# Reading an antibody interface against a KTSC domain

The starting design was an antibody Fv modelled against a KTSC domain-containing protein from Mesorhizobium sp. Structures and outcomes alike are computational predictions, and none was tested experimentally. Residues are numbered sequentially along each chain.

Target: MPSTSVRKTASDPERKVLSVWFVASGKRYEFEEVPPETFAAFTAAFAKGRFFNEHIRNRFRYRQVAAGNDAG

Starting design: VH: EVQLVESGGGLVQPGGSLRLSCAASGFTISDGWMHWVRQAPGKGLEWVARIIPYSGRTRYADSVKGRFTISADTSKNTAYLQMNSLRAEDTAVYYCARNAADDDELIGGPYYWGQGTLVTVSS VL: DIQMTQSPSSLSASVGDRVTITCRASQDITKGGSRSLAWYQQKPGKAPKLLIYWIDDLASGVPSRFSGSGSGTDFTLTISSLQPEDFATYYCQQYYSYQETFGQGTKVEIK

Predicted starting complex, target first:
Amino acid sequence: MPSTSVRKTASDPERKVLSVWFVASGKRYEFEEVPPETFAAFTAAFAKGRFFNEHIRNRFRYRQVAAGNDAG
Amino acid sequence: EVQLVESGGGLVQPGGSLRLSCAASGFTISDGWMHWVRQAPGKGLEWVARIIPYSGRTRYADSVKGRFTISADTSKNTAYLQMNSLRAEDTAVYYCARNAADDDELIGGPYYWGQGTLVTVSS
Amino acid sequence: DIQMTQSPSSLSASVGDRVTITCRASQDITKGGSRSLAWYQQKPGKAPKLLIYWIDDLASGVPSRFSGSGSGTDFTLTISSLQPEDFATYYCQQYYSYQETFGQGTKVEIK
Repeated sequence: MPSTSVRKTASDPERKVLSVWFVASGKRYEFEEVPPETFAAFTAAFAKGRFFNEHIRNRFRYRQVAAGNDAG
Repeated sequence: EVQLVESGGGLVQPGGSLRLSCAASGFTISDGWMHWVRQAPGKGLEWVARIIPYSGRTRYADSVKGRFTISADTSKNTAYLQMNSLRAEDTAVYYCARNAADDDELIGGPYYWGQGTLVTVSS
Repeated sequence: DIQMTQSPSSLSASVGDRVTITCRASQDITKGGSRSLAWYQQKPGKAPKLLIYWIDDLASGVPSRFSGSGSGTDFTLTISSLQPEDFATYYCQQYYSYQETFGQGTKVEIK
């Protein structure tokens, strides 16, 4: 069972940034330099949490961004 | 258990070359990113380089750019630092380090550290 | 490059004292809501140990007497009640830029 639960994602292909919000921590991270094919594969993924752990987590540079109101 | 073991340090003359190795166990290096950080005797920490083995992307400190190359061999679970055109000011203990990601905790800087390997550049 | 300047360079304090160490970045490293600032402890002859990441998140196994704070260019590591095992040198690190940098270090001596 993955211990990471992704609450929400947002893709910004022009900035090459994937935003991820976690359920348990409420924290938001921006994953950087994400190529277009990775966005497409993530969007198509059947199990988003598993895809995140296998193909996103620690595969791209990331930063935590200060919490704010959800954008959607 | 995560372990990082540096090797390849030693005495080398100015202008020489040396390759450092960082053997990883307890995790797969393609699942994270690796750093080299150095510390000259009696001085502070200086970040040297980072690689994201999955993508091959690298970044270097200005002080080593063009002389040092960070690389990874995922089949050997090992990161490397090729150091060319060595100078006396490159004398330092060289640490390799890895970021960590526990379940919901992404740690964007060096978290697991090796014990270091000493490089001495002198005549 | 973003320079990180720590203050003070060294200090002496008694067991039980509240200790603060500051770290100043040469430019704002919290733009876009970024929080990419960490603190490390290093004891003589040992590798550095991560204490705080993302400005104020405590690393696993680190005592709760350690805390971090700050924004913009100014960041603080606080030890609420100094213990004998806290004798060490402390470094801040920014990882906001792709060229990461450490502060020059602050040596903390007990007594």

The Fv sat over the target's loop from R57 to R61 and the strand that follows it. Heavy W33, I52 and Y54 lay against the stretch from target R59 to Y62. Salt bridges joined heavy D31 to target R59, and heavy R57 and R59 to target E33. Heavy CDR3 reached across the sheet, setting L106 among target F22, Y29, F31 and Y62. The light chain followed target R61 to A66, largely through backbone hydrogen bonds, with light W54 resting on the strands.

Each trial was compared with the baseline, the best design up to that point.

## Trial 1

Predicted affinity after light G33P was sharply reduced. The glycine in CDR1 had made a main-chain hydrogen bond with target A66, and the variant could not be placed reliably. Proline lacks an amide hydrogen and restricts the backbone, either of which may have spoiled that pairing.

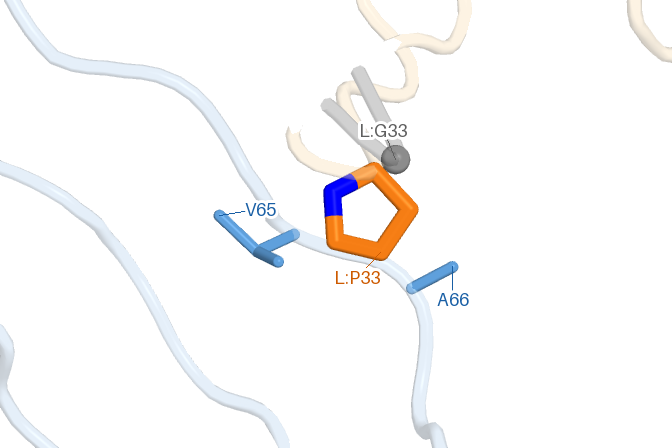
Light G33P near target V65 and A66, with the old side chain gray, the new one orange and target residues blue. These views use one predicted model apiece and draw its polar contacts as dashes; the discussion ignores those that don't recur across predictions.

## Trial 2

With heavy D102Y + light Y95F, the binder appeared to bind about as tightly in the model. Heavy D102's backbone bond to target R57 gave way to a glancing contact, while heavy D104 gained contact with target F22. Light F95 kept the backbone bond to target R61, which requires no side-chain hydroxyl. Neither change was kept.

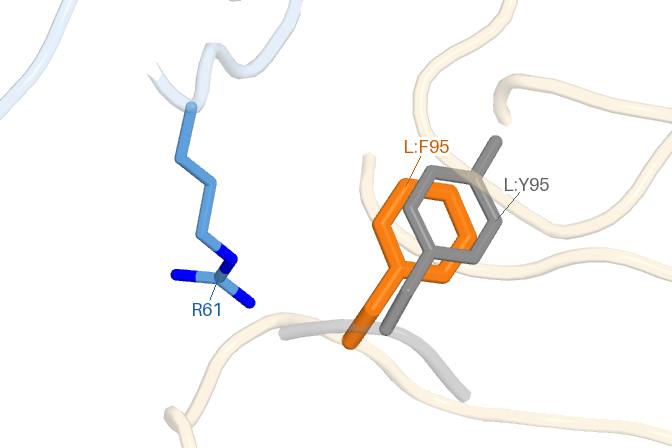
Light Y95F beside target R61.

## Trial 3

Heavy G108A was predicted to be neutral for binding. The added methyl turned a marginal contact with target Y62 into real packing, and heavy D31 gained a backbone bond to target N58, but light R35 lost its packing with target A66. There seemed to be room for alanine without any net benefit, and the glycine stayed.

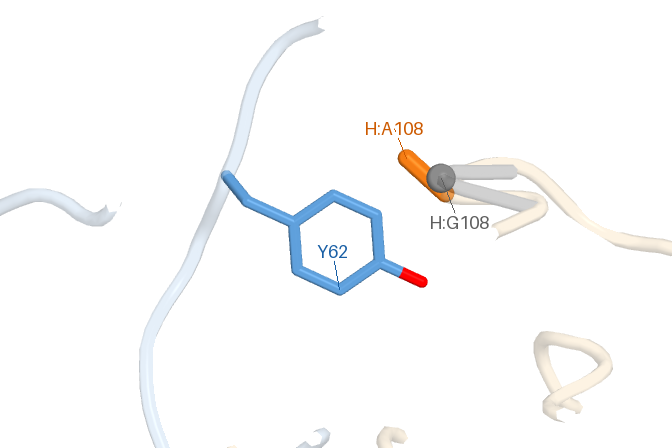
Heavy G108A beside target Y62.

## Trial 4

With heavy R57Y + G108E installed, the Fv was expected to be a far inferior binder. No dependable arrangement of the complex emerged. The pair removed heavy R57's salt bridge to target E33 and put a charge where the glycine had grazed target Y62. This trial alone could not separate those possible costs.

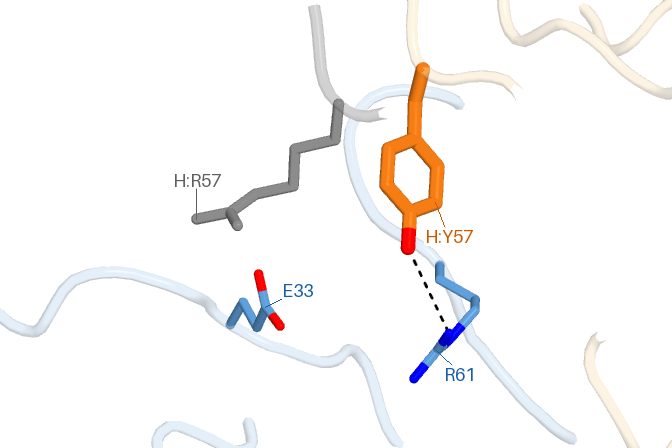
Heavy R57Y near target E33 and R61.

## Trial 5

Computed affinity after heavy A101S improved. The alanine in CDR3 had leaned on target R57, whereas serine hydrogen-bonded to target N58. Heavy D31 also gained a backbone bond to target N58, and heavy D104 engaged target F22 and Y29. A small polar residue probably suited this polar loop and helped seat the rest of CDR3. The variant became the baseline.

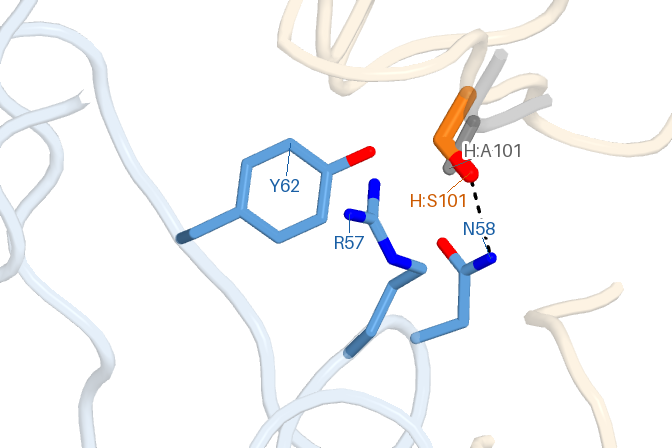
Heavy A101S among target R57, N58 and Y62.

## Trial 6

With heavy D31E + light S36T, the modelled binder appeared to bind much less tightly. Heavy E31 kept the backbone bond to target N58 but lost the salt bridge to target R59. Light T36 made fuller contact with target R63 than serine had, yet heavy D103 and D104 lost contacts with target R57, F22 and Y29. The longer acid may have misplaced its charge, although neither change was tested alone.

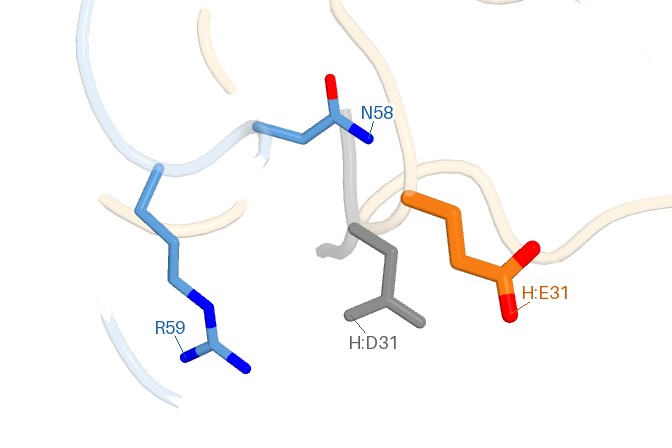
Heavy D31E near target N58 and R59.

## Trial 7

Heavy D104A + light S97Y was predicted to be strongly destabilizing for binding, and the model found no convincing placement. Heavy D104 had touched target F22 and hydrogen-bonded to target S25 and Y29, and alanine could not replace its side-chain bonds. Light S97 had bonded through its backbone to target R61, where a tyrosine may have been too bulky. Either change could have been responsible.

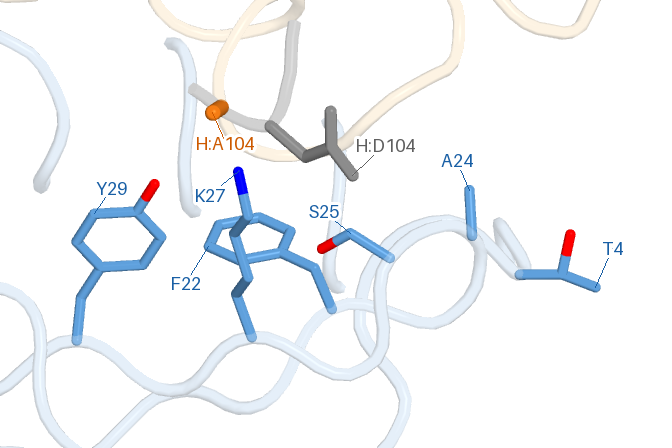
Heavy D104A near target T4, F22, A24, S25, K27 and Y29.

## Trial 8

With heavy R50G installed, the Fv was computed to be an inferior binder. The arginine had sat close to target R61, an apparently unfavorable pairing of like charges. Glycine removed that pairing but made no lasting contact. Heavy D103 picked up target P2, while heavy D31 lost its salt bridge to target R59 and heavy N99 its bond to target N58. The arginine may have been supporting the neighboring loops.

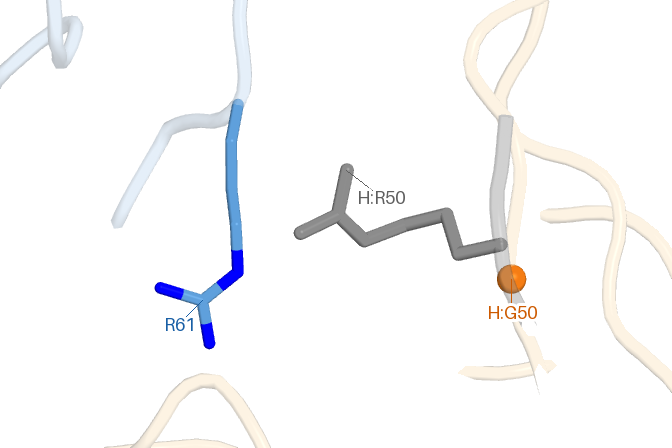
Heavy R50G beside target R61.

## Trial 9

Predicted affinity after heavy N99I fell steeply, and the binding mode became uncertain. The asparagine at the base of CDR3 had hydrogen-bonded to target N58 and Y62. Isoleucine cannot do so, and its branched, nonpolar side chain may also have fitted this polar spot poorly.

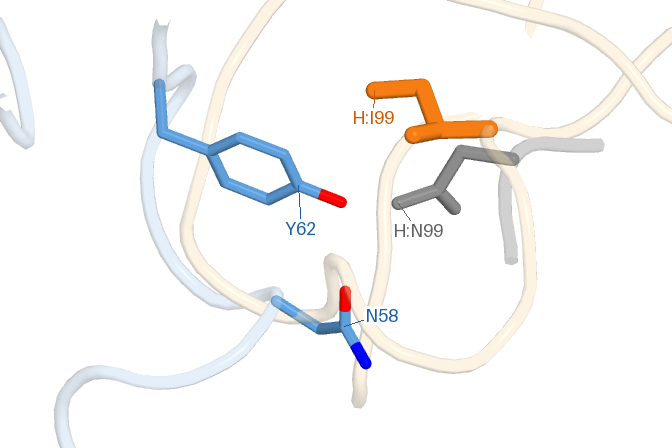
Heavy N99I, laid onto the earlier design's pose, near target N58 and Y62.

## Trial 10

With heavy R50A, the binder appeared to bind far less tightly in the prediction, which gave no trustworthy complex. As with glycine, shortening the side chain that faced target R61 brought no benefit, suggesting that its bulk or structural role outweighed any repulsion. The contacts did not explain why alanine fared worse than glycine.

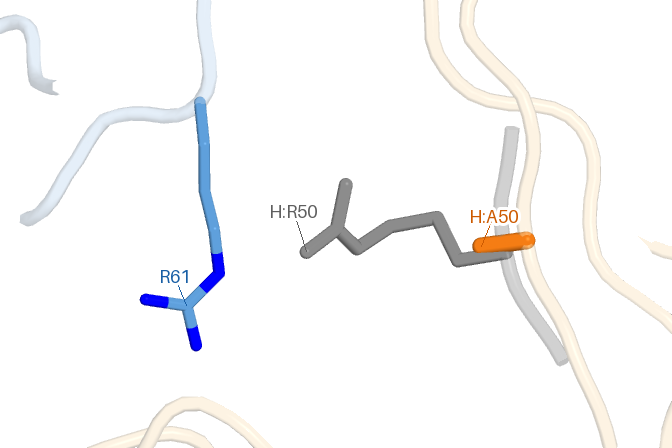
Heavy R50A, laid onto the earlier design's pose, beside target R61.

## Trial 11

Heavy D103E + light R35K came out neutral for modelled binding. Heavy E103 kept the backbone bond to target R57 and reached target S3 and T4. Light K35 still engaged target Q64 and A66, adding contact with V65 and a main-chain bond to Q64. These charge-preserving changes seemed tolerated together, but their extra contacts brought no advantage, and the baseline stood.

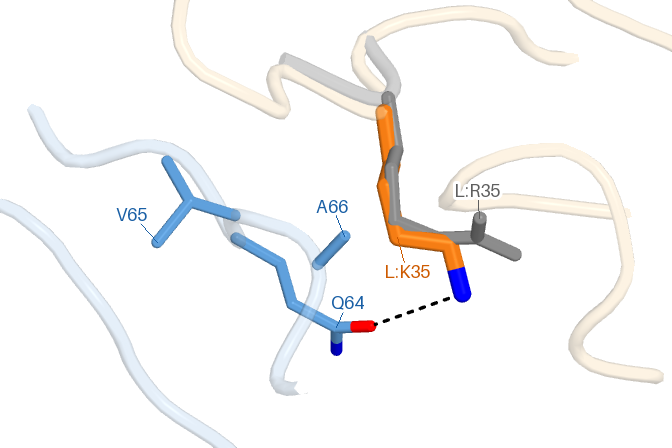
Light R35K along target Q64, V65 and A66.

## Trial 12

With heavy S30H + W33F installed, the Fv was predicted to be a superior binder. Heavy H30 gave up the serine's backbone bond to target R59 and found no steady partner. Heavy F33 kept the tryptophan's contacts with target F60, R61 and Y62 and added N58.

Hydrogen bonds shifted too: heavy G32 and S101 gained backbone bonds to the target's R57–N58 segment, while heavy D31 lost its bond to target N58 and heavy N99 lost those to target N58 and Y62. The smaller ring may have let the loops settle closer, but the gain could only be assigned to the pair. Both changes entered the baseline.

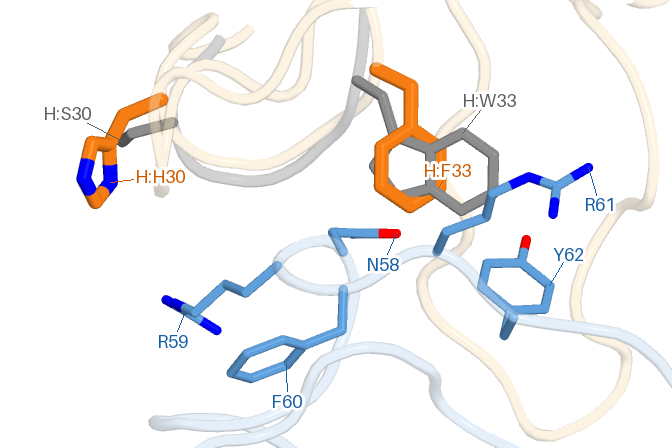
Heavy S30H + W33F along target N58 to Y62.

## Trial 13

Modelled affinity after heavy A100N was reduced. Alanine had only brushed target N58, and asparagine made no stable contact. Heavy D31 and I52 picked up contacts, but the D31 salt bridge to target R59 was lost, along with backbone bonds from heavy G32 to target N58 and heavy L106 to target Y29. The larger residue probably displaced its neighbors.

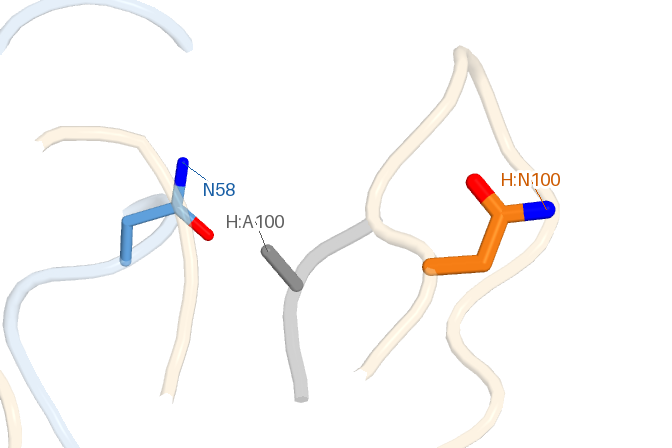
Heavy A100N beside target N58.

## Trial 14

With heavy I52N + S101P, the binder appeared to bind much more weakly in the model. Heavy N52 traded packing against target R61 for a bond to the backbone of target R59. Heavy P101 lost the serine's backbone bonds to target R57 and N58. Despite some new contacts elsewhere, heavy G32 let go of target N58, and heavy F33 of target N58 and Y62. Lost nonpolar packing and a stiffened CDR3 were both plausible causes.

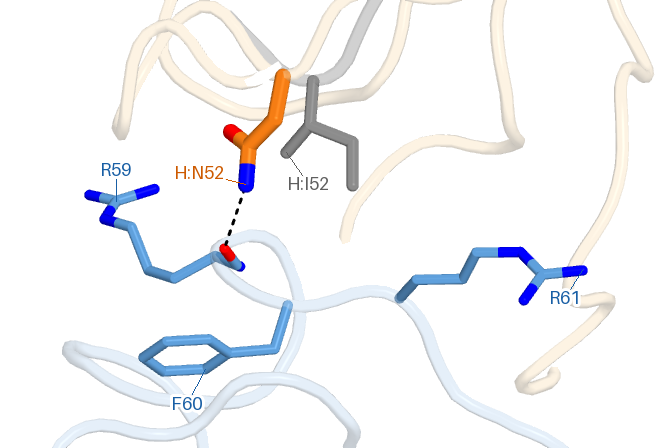
Heavy I52N near target R59, F60 and R61.

## Trial 15

Heavy R57Y, on its own, was computed to be neutral for binding and was not kept. Tyrosine gave up the salt bridge but still lay against target E33, while light K31, Y96 and Y98 gained contacts with target R63, R61 and E33, respectively. The bridge thus looked dispensable. That pointed to heavy G108E as the likelier problem in trial 4, though the baseline had since changed.

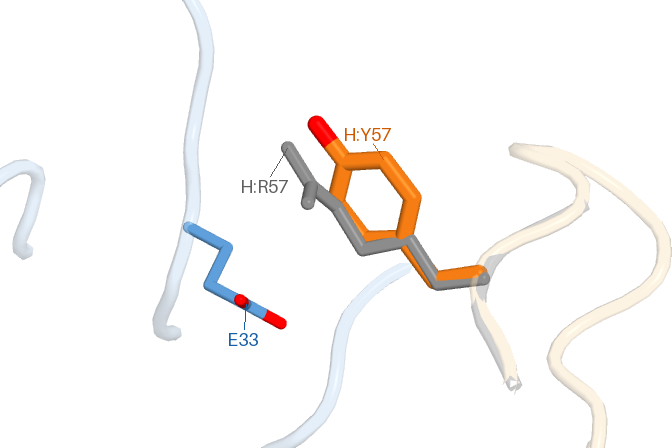
Heavy R57Y beside target E33.

## Trial 16

With heavy I52V + D104E installed, the Fv was expected to be a poorer binder. Isoleucine had pressed against target R61, whereas valine only skimmed target R59 to R61. Heavy E104 kept contact with target F22 and reached target T4 and the backbone of S5, A24 and S25, and light E100 gained a salt bridge to target R61. Looser packing at heavy 52 may have outweighed these gains, or the longer acid may have shifted CDR3.

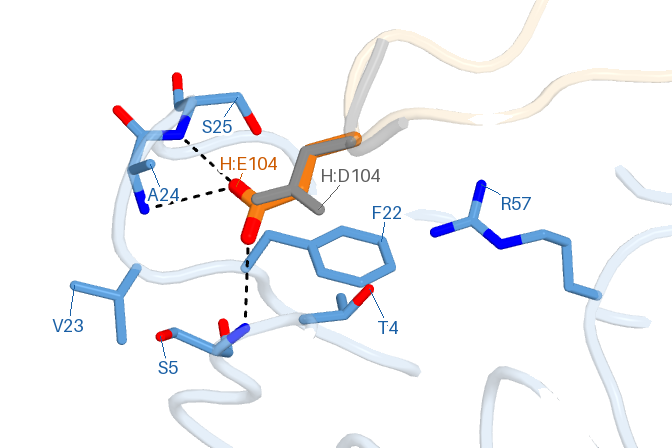
Heavy D104E near target T4, S5, F22 to S25 and R57.

## Trial 17

Predicted affinity after heavy F33I dropped sharply. Phenylalanine had spanned target N58, F60, R61 and Y62, but isoleucine kept only faint contact with F60 and R61. Heavy D104, E105 and L106 also lost interactions with target F22, K27 and Y29. With tryptophan and phenylalanine both accommodated, this position seemed to need a broad, flat ring.

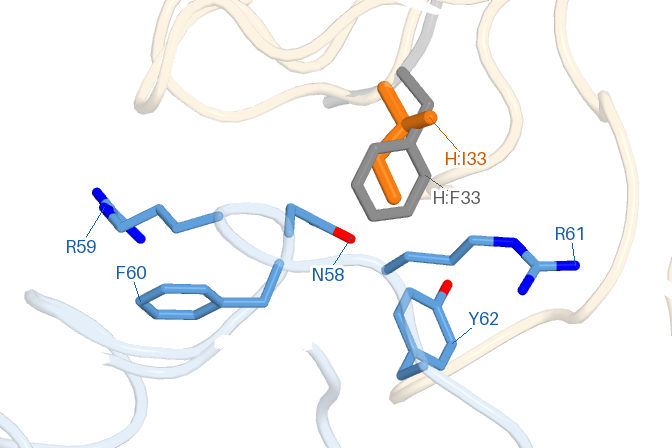
Heavy F33I along target N58 to Y62.

## Trial 18

With light Y95T, the binder appeared to bind more tightly in the prediction. Threonine kept the backbone bond to target R61, just as phenylalanine had. The gains came in the heavy chain, where I52 added packing against target R59 and F60, and S101 hydrogen-bonded to target Y62. Removing the ring from light CDR3 may have let the heavy chain seat more closely. The change was kept.

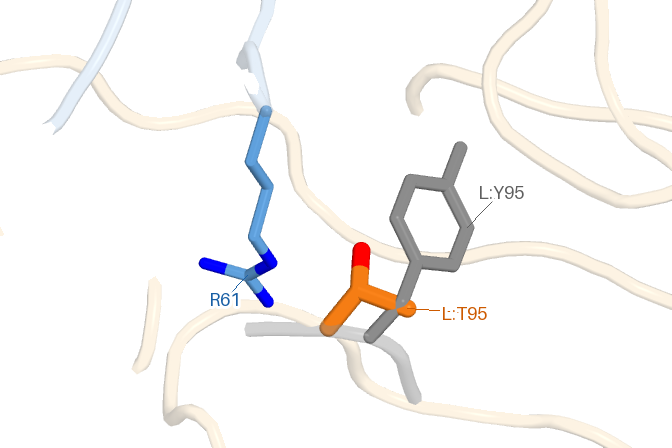
Light Y95T beside target R61.

## The resulting design

The best design overall carried heavy S30H + W33F + A101S and light Y95T. It was predicted to bind far better than the start, with a confidently modelled interface.

Final design: VH: EVQLVESGGGLVQPGGSLRLSCAASGFTIHDGFMHWVRQAPGKGLEWVARIIPYSGRTRYADSVKGRFTISADTSKNTAYLQMNSLRAEDTAVYYCARNASDDDELIGGPYYWGQGTLVTVSS VL: DIQMTQSPSSLSASVGDRVTITCRASQDITKGGSRSLAWYQQKPGKAPKLLIYWIDDLASGVPSRFSGSGSGTDFTLTISSLQPEDFATYYCQQTYSYQETFGQGTKVEIK

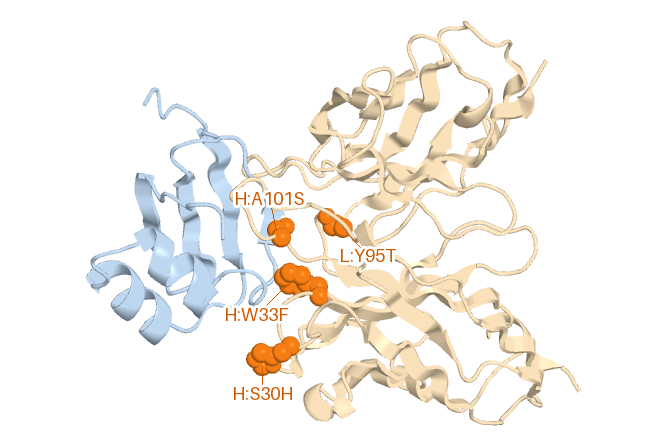
The whole final complex, with the target pale blue, the binder pale orange and side chains that differ from the start as orange spheres.

## What this target wants from a binder

The predictions favored a close fit around target R57 to Y62. That meant an aromatic ring at heavy 33, serine at heavy 101, alanine over asparagine at heavy 100 and threonine over tyrosine at light 95. Heavy I52 and D104 also looked worth keeping, though they were only altered in paired changes. The salt bridge from heavy D31 to target R59 was lost in several poorer variants, while that from heavy R57 to target E33 appeared optional.

Heavy L106 and light W54 covered the target's aromatic sheet residues in both the starting and final models, but were never varied. The light chain held target R61 to A66 largely through its backbone, with glycine favored over proline at light 33.

The predictions argued against proline in backbone-bonded positions, isoleucine at heavy 33 or 99, and probably an acid at heavy 108. They also disfavored cutting heavy R50 down to glycine or alanine, despite the like charge on target R61. Added contacts alone were a poor guide: the favored changes kept the binder shaped to the target's central loop.